# Shaping a nanobody against ribosomal protein uL22

The target is uL22, a protein of the large ribosomal subunit, from Elusimicrobiota.

Target sequence: MEAKATAKFVRYTPRKVNQVLALIRNKKVEKTLEILSFLPKSTAVLVKKVLKSATANAGKFEDYSGLKVKEAWVGNGPILKRIRAGSKGRSMPIKKRTVHLTIIVTDASTYLRKK

Starting nanobody: DVQLVESGGGVVQPGGSLRLSCVASGYTFSLYSYGWYRQAPGKEREKVAHINPLDFTSYADSAKGRFTISRDESKNTVYLQMNSLRPEDTAAYYCRARNKETGSDYWGQGTLVTVSS

Co-folded model of the target and the binder:
């Protein structure tokens, strides 16, 4: 049993998020919450939000004991094209990159099931 | 140690609203599950609402649609918003904090809610 959630955002630094994701891979949800509690709130809030969505998709958000973070990664999303007003009244096109944070949770019992 | 101090109880008319607060002292507020329980005279204590570390909430059938549990990590405070109050909601209301990993289990002193005309 696996469940996935993905969040999209603009203007974020993948390096900082990837450092956090490396710490939480293969950890129980309980341990992941502990790790997040020691990290800067902005990154921790983002990761916790995606984790909550993934556990909800698993249908086990009220009893998440036995769930683990199986995979977590940051990927490229679509580039958003915008028009920016310049300081001398000129319009300038700009591109805003989007990135996706994905977390997959799995049931530890399914991980080792023999049936 | 965690200490829990409830407040916000009082006397209110049927159909009224109250907001209970539970201030938790201690360091790792975000790692606990919190619940509101109530006990009317002559009855057993019953769970009314629960919120876990992932902010998942659940409610007793008697509370669904009328009560809302929430928390504010910046204030180390758990709330119970009670709307459309009925005389049968009259009870002492207790805050409970649990950490399933450590086995910690703490109760507050309670706050009295009276719903009468």
């Amino acid at each position: 049993m696996e469940a996935k959630a993905t969040a999209k955002f603009v203007r974020y630094t993948p390096r900082k998020v990837n450092q956090v994701l490396a710490l939480i891979r293969n950890k129980k949800v309980e341990k992941t919450l502990e790790i997040l509690s020691f990290l800067p709130k902005s990154t921790a809030v983002l990761v916790k939000k995606v984790l909550k969505s993934a556990t909800a998709n698993a249908g086990k958000f009220e009893d998440y004991s036995g769930l683990k973070v199986k995979e977590a990664w940051v990927g490229n999303g679509p580039i958003l094209k915008r028009i920016r007003a310049g300081s001398k009244g000129r319009s300038m096109p700009i591109k805003k990159r989007t990135v996706h944070l994905t977390i997959i949770v799995t049931d530890a019992s399914t991980y080792l099931r023999k049936k | 140690d965690v200490q829990l101090v409830e407040s916000g109880g009082g006397v209110v008319q049927p159909g009224g609203s109250l907001r209970l607060s539970c201030v938790a002292s201690g360091y790792t507020f975000s790692l606990y599950s919190y619940g509101w329980y109530r006990q009317a005279p002559g009855k057993e204590r019953e769970k009314v609402a629960h919120i876990n570390p992932l902010d998942f909430t659940s409610y007793a059938d008697s509370a669904k649609g009328r009560f809302t549990i929430s928390r504010d990590e910046s204030k180390n405070t758990v709330y119970l918003q009670m709307n459309s109050l009925r005389p049968e909601d009259t009870a002492a209301y207790y805050c409970r904090a649990r950490n399933k990993e450590t086995g910690s289990d703490y109760w507050g002193q309670g706050t009295l809610v009276t719903v009468s005309s």

Residues are numbered sequentially along each chain, without an antibody numbering scheme. Every structure and binding effect described here comes from computation rather than experiment.

The starting design sits against a helical face of the target and an adjoining loop. In CDR2, Leu54 rests on target Leu33, Leu51, Thr55 and Tyr64, while Asn52 and Phe56 meet target Phe61. Leu31 of CDR1 also touches target Leu33. Salt bridges link framework Glu73 to target Lys48, and Lys100 of CDR3 to target Asp63. Each new design is built from the current lead, the best so far, and compared with it.

## CDR3 and CDR1 along the helical face

With phenylalanine in place of Arg98 and arginine in place of Asn99, the modelled interaction gets stronger. Asn99 has no steady partner, but the long, positive arginine forms a salt bridge with target Glu34. Neither residue at 98 holds a contact. The bridge is a plausible cause, though the mutations arrive together, and both enter the current lead.

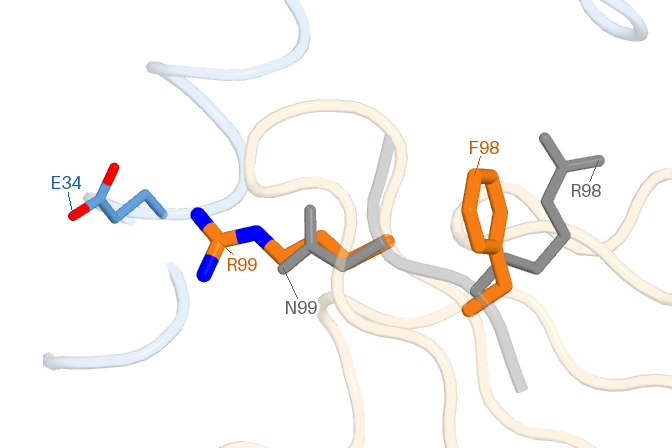
Arginine in place of Asn99 and phenylalanine in place of Arg98 near target Glu34, with old side chains gray, new ones orange and target residues blue. Here and below, any dashes link polar atoms that lie close in one sampled model; the discussion ignores those that don't recur across predictions.

Leucine in place of Ser30, together with isoleucine in place of Leu31, is predicted to impair binding. Leu30 lies against target Ser37 and Lys48, which serine only grazes. But Ile31 gives up most of leucine's contact with target Leu33, Glu34 and Ser37, perhaps because its branch near the backbone fits less well. The pair is dropped.

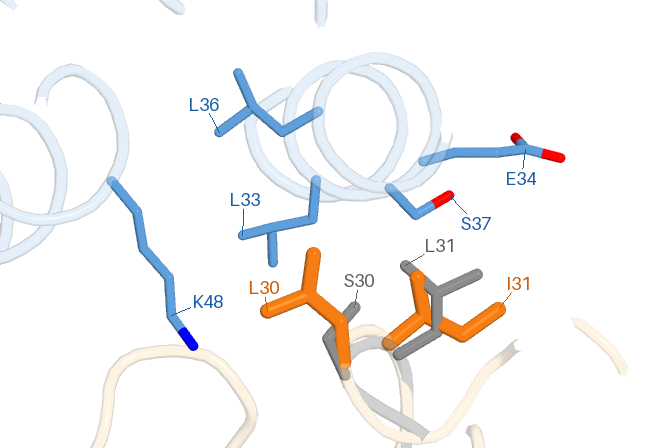
Leucine in place of Ser30 and isoleucine in place of Leu31, beside target Leu33, Glu34, Ser37 and Lys48.

## CDR2 and its neighbors, from helix to loop

Arginine in place of His50 is predicted to improve binding. Histidine makes no lasting contact, whereas arginine forms a salt bridge with Glu62 in the target's loop. Greater reach and a dependable positive charge probably account for the gain, and Arg50 joins the current lead.

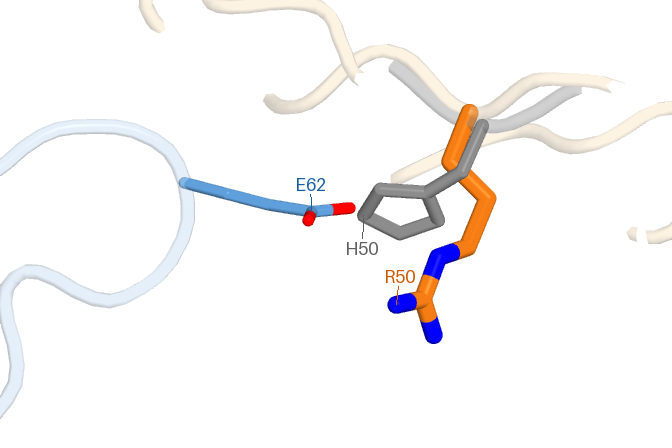
Arginine in place of His50, with target Glu62.

The modelled interaction gets much weaker with phenylalanine in place of Leu31 and proline in place of Leu54. Both leucines cover target Leu33, and Leu54 also reaches target Leu51, Lys52, Thr55 and Tyr64. The variant has no reliable pose, so extra bulk at 31 and a short, rigid ring at 54 are only suspects. Both leucines stay.

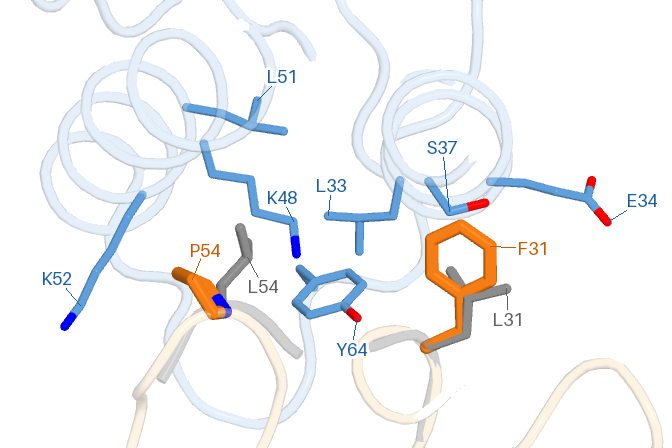
Phenylalanine in place of Leu31 and proline in place of Leu54, laid onto the earlier design's pose near target Leu33, Leu51, Lys52 and Tyr64.

Tyrosine in place of Phe56 weakens the predicted interaction. Phenylalanine nestles among target Lys52, Thr55, Ala56 and Phe61. Tyrosine hydrogen-bonds to the backbone of target Lys52 and Ala56, but no longer packs against Lys52 or Thr55, and binder Asn52 loses its bond to the target Glu62 backbone. The longer side chain may be an awkward fit, and Phe56 is retained.

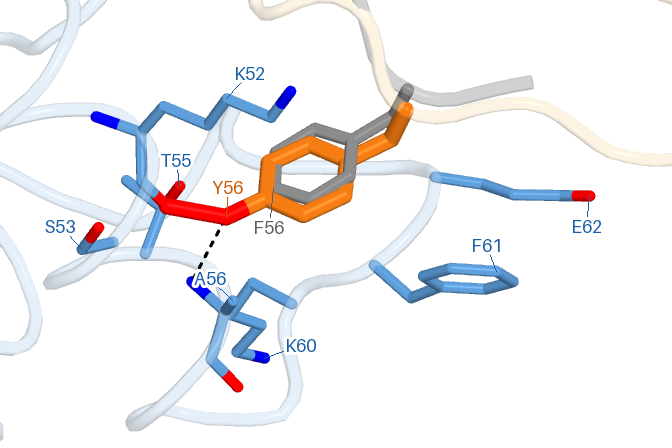
Tyrosine in place of Phe56, among target Lys52, Thr55, Ala56 and Phe61.

Combining leucine in place of Ser30 with glycine in place of Ser58 is predicted to impair binding sharply. This time Leu30 only brushes target Lys48. Glycine cannot make serine's hydrogen bond to target Glu62, and binder Asp55 and Phe56 lose contacts around target Lys52. Added flexibility may unsettle CDR2. The current lead stands.

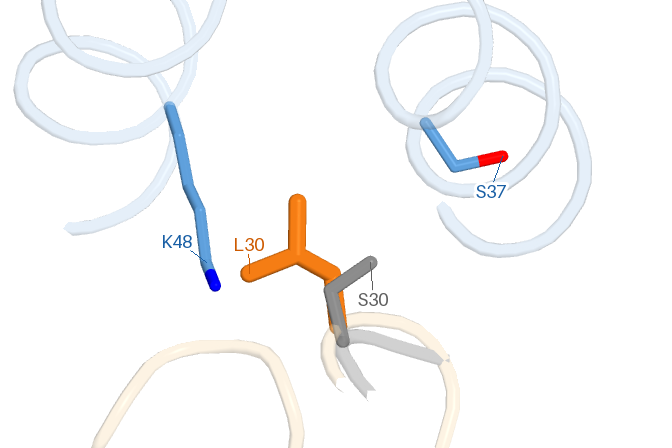
Leucine in place of Ser30, near target Ser37 and Lys48.

Glutamate in place of Leu31 and valine in place of Phe56 make the modelled interaction far weaker, with no trustworthy pose to inspect. Glutamate would bring negative charge to leucine's spot beside target Leu33 and Glu34, while valine may be too small to span target Lys52 and Phe61. Neither is kept.

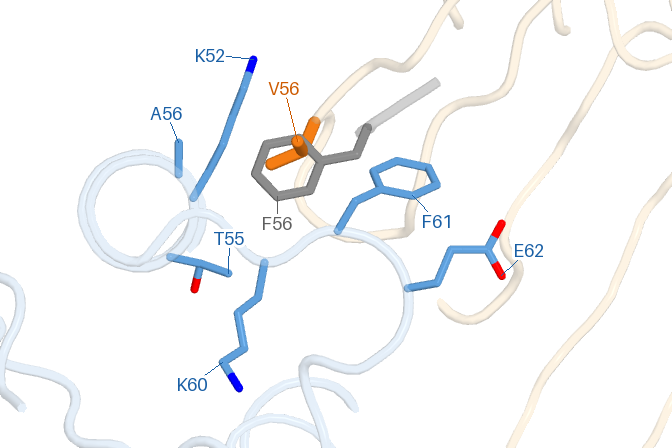
Valine in place of Phe56, with target Lys52, Thr55, Ala56 and Phe61.

With histidine in place of Tyr34 and histidine in place of Phe56, predicted binding improves. Position 34 has no steady target contact before or after. His56 preserves the ring's packing against target Lys52, Ala56 and Phe61 and adds a hydrogen bond to target Thr55. A compact polar ring may suit this site, although an indirect effect of His34 cannot be excluded. Both carry forward into the current lead.

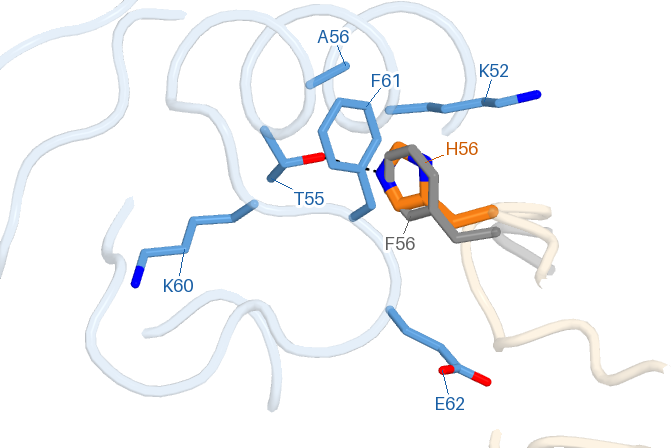
Histidine in place of Phe56, surrounded by target Lys52, Thr55, Ala56 and Phe61.

## Around target Glu30, Glu34 and Glu62

Histidine in place of Arg99 is predicted to impair binding. The salt bridge to target Glu34 disappears, and the shorter, mostly neutral histidine finds no other partner. As a lone mutation, this supports the idea that arginine's reach and charge matter here. Arg99 remains.

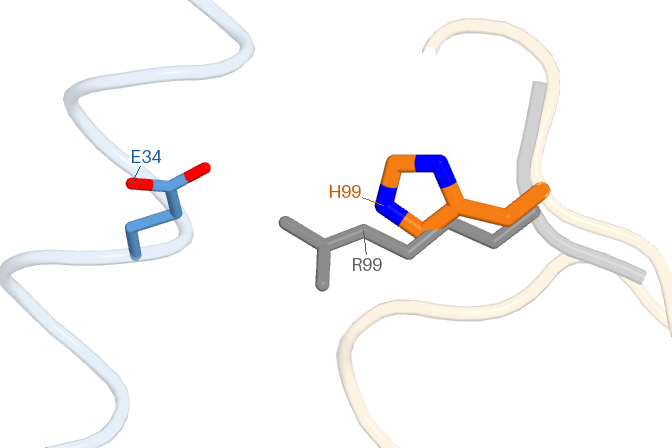
Histidine in place of Arg99, with target Glu34.

The modelled interaction gets weaker with tyrosine in place of Ser58 and tyrosine in place of Glu101. Tyr101 still touches target Glu30 while removing a pairing of like charges, and binder Arg99 gains a bridge to that glutamate. However, Tyr58 merely leans on target Glu62 where serine hydrogen-bonds, and binder Arg50 loses its packing there. Those losses may outweigh the relief, and the design is set aside.

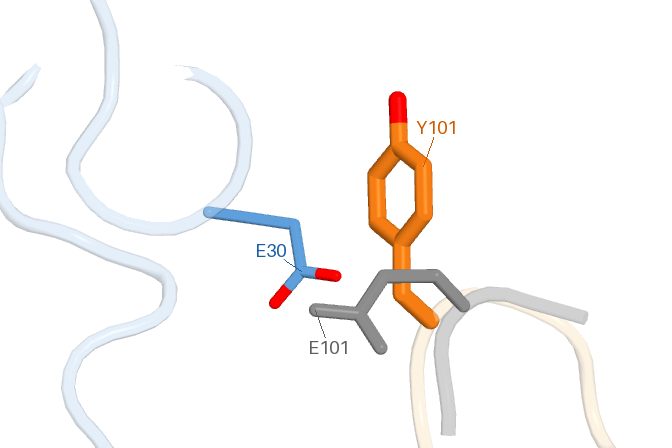
Tyrosine in place of Glu101, beside target Glu30.

Valine in place of Ser30, paired with glycine in place of Ser58, also lowers predicted binding. Like serine, valine just skims target Ser37 and Lys48. Glycine again forfeits the hydrogen bond to target Glu62, and Arg50's packing on it goes too, making position 58 the likelier cause. Both serines stay.

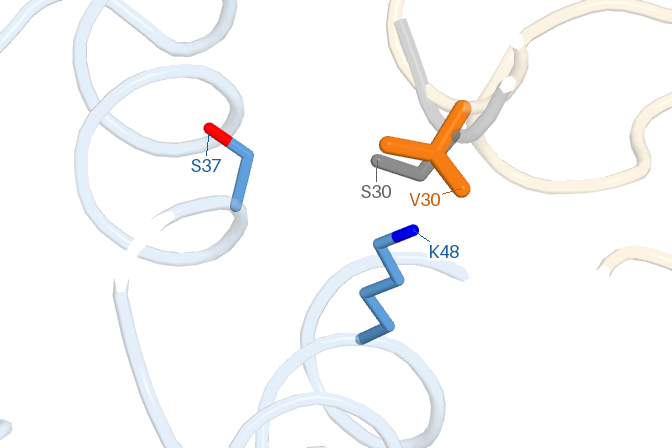
Valine in place of Ser30, near target Ser37 and Lys48.

Histidine in place of Arg50 and leucine in place of Glu101 are together predicted to impair binding. His50 hardly reaches target Glu62, and a new bridge from binder Lys47 apparently fails to replace arginine's. Leu101 removes the like-charge pairing but only grazes target Glu30 and Glu34. The current lead is unchanged.

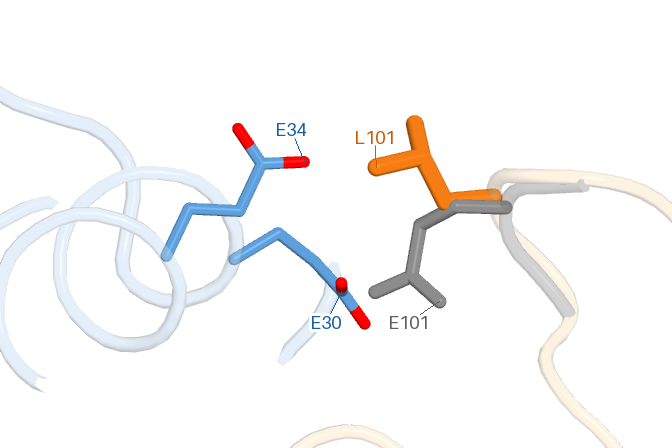
Leucine in place of Glu101, near target Glu30 and Glu34.

## The target's loop and the patch around Leu33

With tyrosine in place of Asn52 and arginine in place of Ser58, the modelled interaction weakens greatly. Asn52 hydrogen-bonds to the backbone of target Phe61 and Glu62 and touches target Tyr64, whereas tyrosine only rests on Glu62. Arg58 bridges to that glutamate, but binder Arg50 loses its own bridge. Trading backbone bonds and one arginine for another looks costly, and neither mutation is adopted.

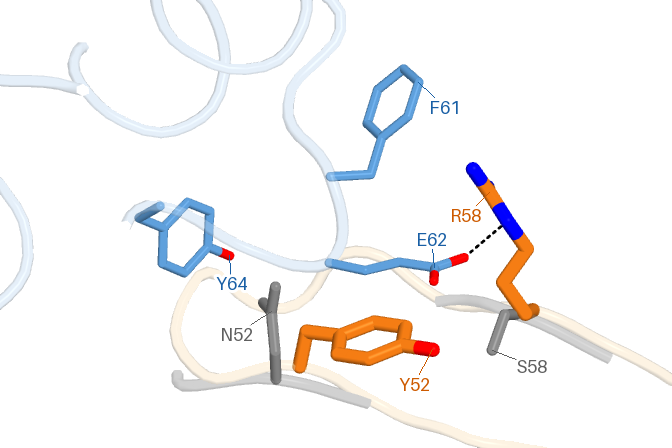
Tyrosine in place of Asn52 and arginine in place of Ser58, against target Phe61, Glu62 and Tyr64.

Isoleucine in place of Leu54 and tyrosine in place of Lys100 bring a large drop in predicted binding. Ile54 keeps target Tyr64 but exchanges target Leu33, Lys48, Leu51 and Lys52 for Thr55 and Phe61. Uncharged Tyr100 loses the salt bridge to target Asp63. Either loss could matter, despite new polar contacts elsewhere, and the pair is discarded.

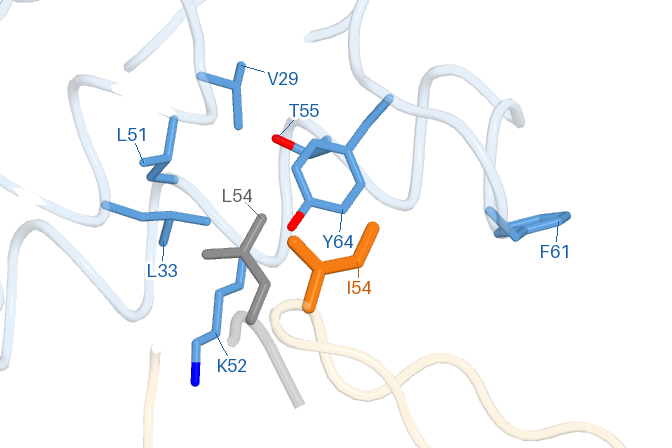
Isoleucine in place of Leu54, among target Leu33, Leu51, Lys52, Thr55, Phe61 and Tyr64.

Lysine in place of Arg50 with arginine in place of Ser58 gives a weaker modelled interaction. Both new residues form salt bridges to target Glu62, but the packing from 50, serine's hydrogen bond and binder Asn52's bond to the Glu62 backbone are gone. More positive charge around one glutamate may simply crowd it. The current lead holds.

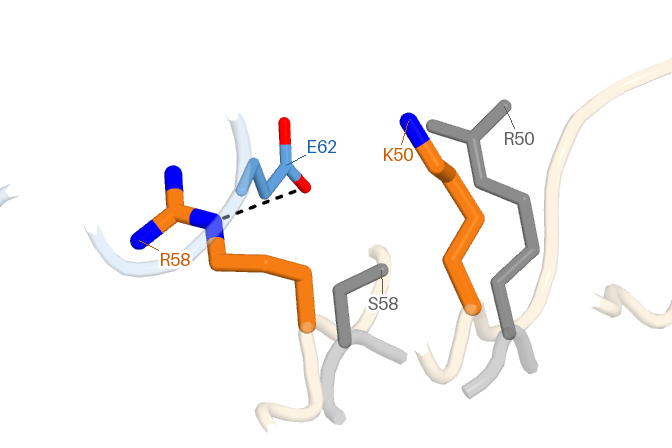
Lysine in place of Arg50 and arginine in place of Ser58, around target Glu62.

Lysine in place of Pro53 is predicted to impair binding severely. Proline sits against target Leu33, and the variant yields no dependable pose. Lysine may be too long and charged for that spot, or CDR2 may need proline's stiffness. Pro53 stays.

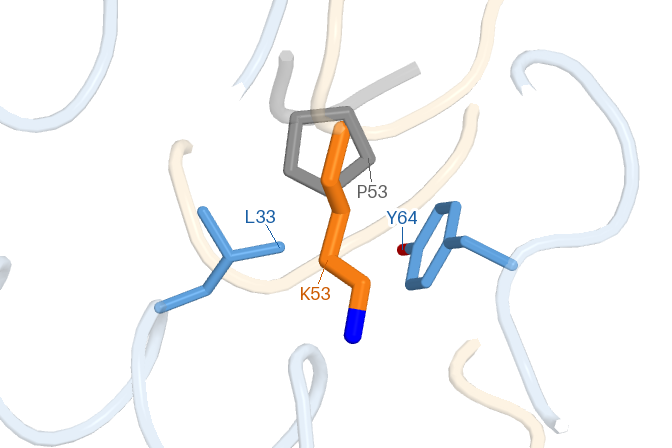
Lysine in place of Pro53, near target Leu33 and Tyr64.

The modelled interaction gets much weaker with phenylalanine in place of Asn52 and leucine in place of Lys100. No convincing pose emerges, but these nonpolar side chains can make neither asparagine's bonds to the target loop's backbone nor lysine's bridge to target Asp63. Both are left out.

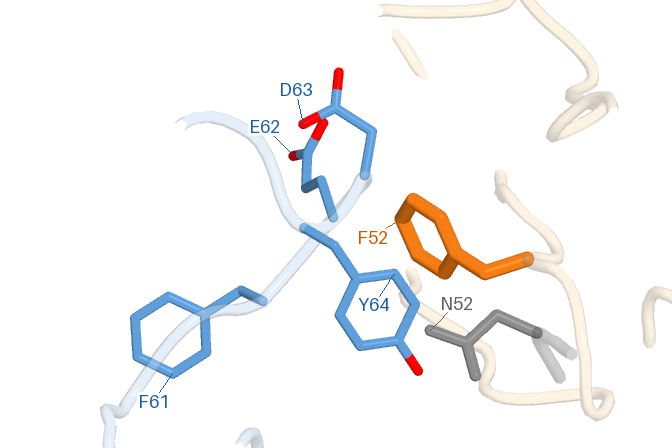
Phenylalanine in place of Asn52, beside target Phe61, Glu62, Asp63 and Tyr64.

## What this target wants

The best design carries His34, Arg50, His56, Phe98 and Arg99. It is predicted to bind far better than the starting nanobody, with moderate confidence in the modelled interface.

Its sequence: DVQLVESGGGVVQPGGSLRLSCVASGYTFSLYSHGWYRQAPGKEREKVARINPLDHTSYADSAKGRFTISRDESKNTVYLQMNSLRPEDTAAYYCRAFRKETGSDYWGQGTLVTVSS

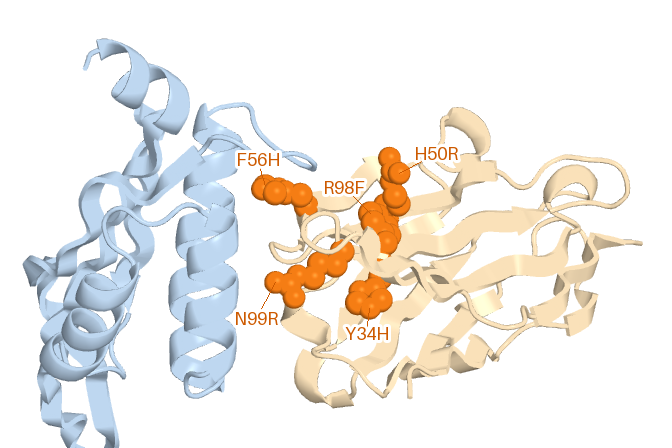
The whole final complex, with the target pale blue, the binder pale orange and side chains that differ from the start as orange spheres.

The predictions favor a nonpolar center of binder Leu31, Pro53 and Leu54 over target Leu33, with Leu54 extending to target Leu51 and Tyr64. Beside it they favor a compact ring at 56, with histidine packing on target Phe61 and bonding to Thr55. Small polar side chains suit the target's loop, Asn52 for its backbone and Ser58 for Glu62.

Around that center, the predictions favor long positive side chains, each with its own acidic target partner: Arg50 with Glu62, Arg99 with Glu34 and Lys100 with Asp63. Binder Glu73 supplies the opposite pairing with target Lys48.

Single mutations argue against lysine at 53, tyrosine at 56 and histidine at 50 or 99. Paired mutations suggest, less directly, avoiding aromatic rings at 52, extra positive charge or glycine at 58, and replacements for either leucine or Lys100, while showing no predicted benefit from a more hydrophobic residue at 30 or 101.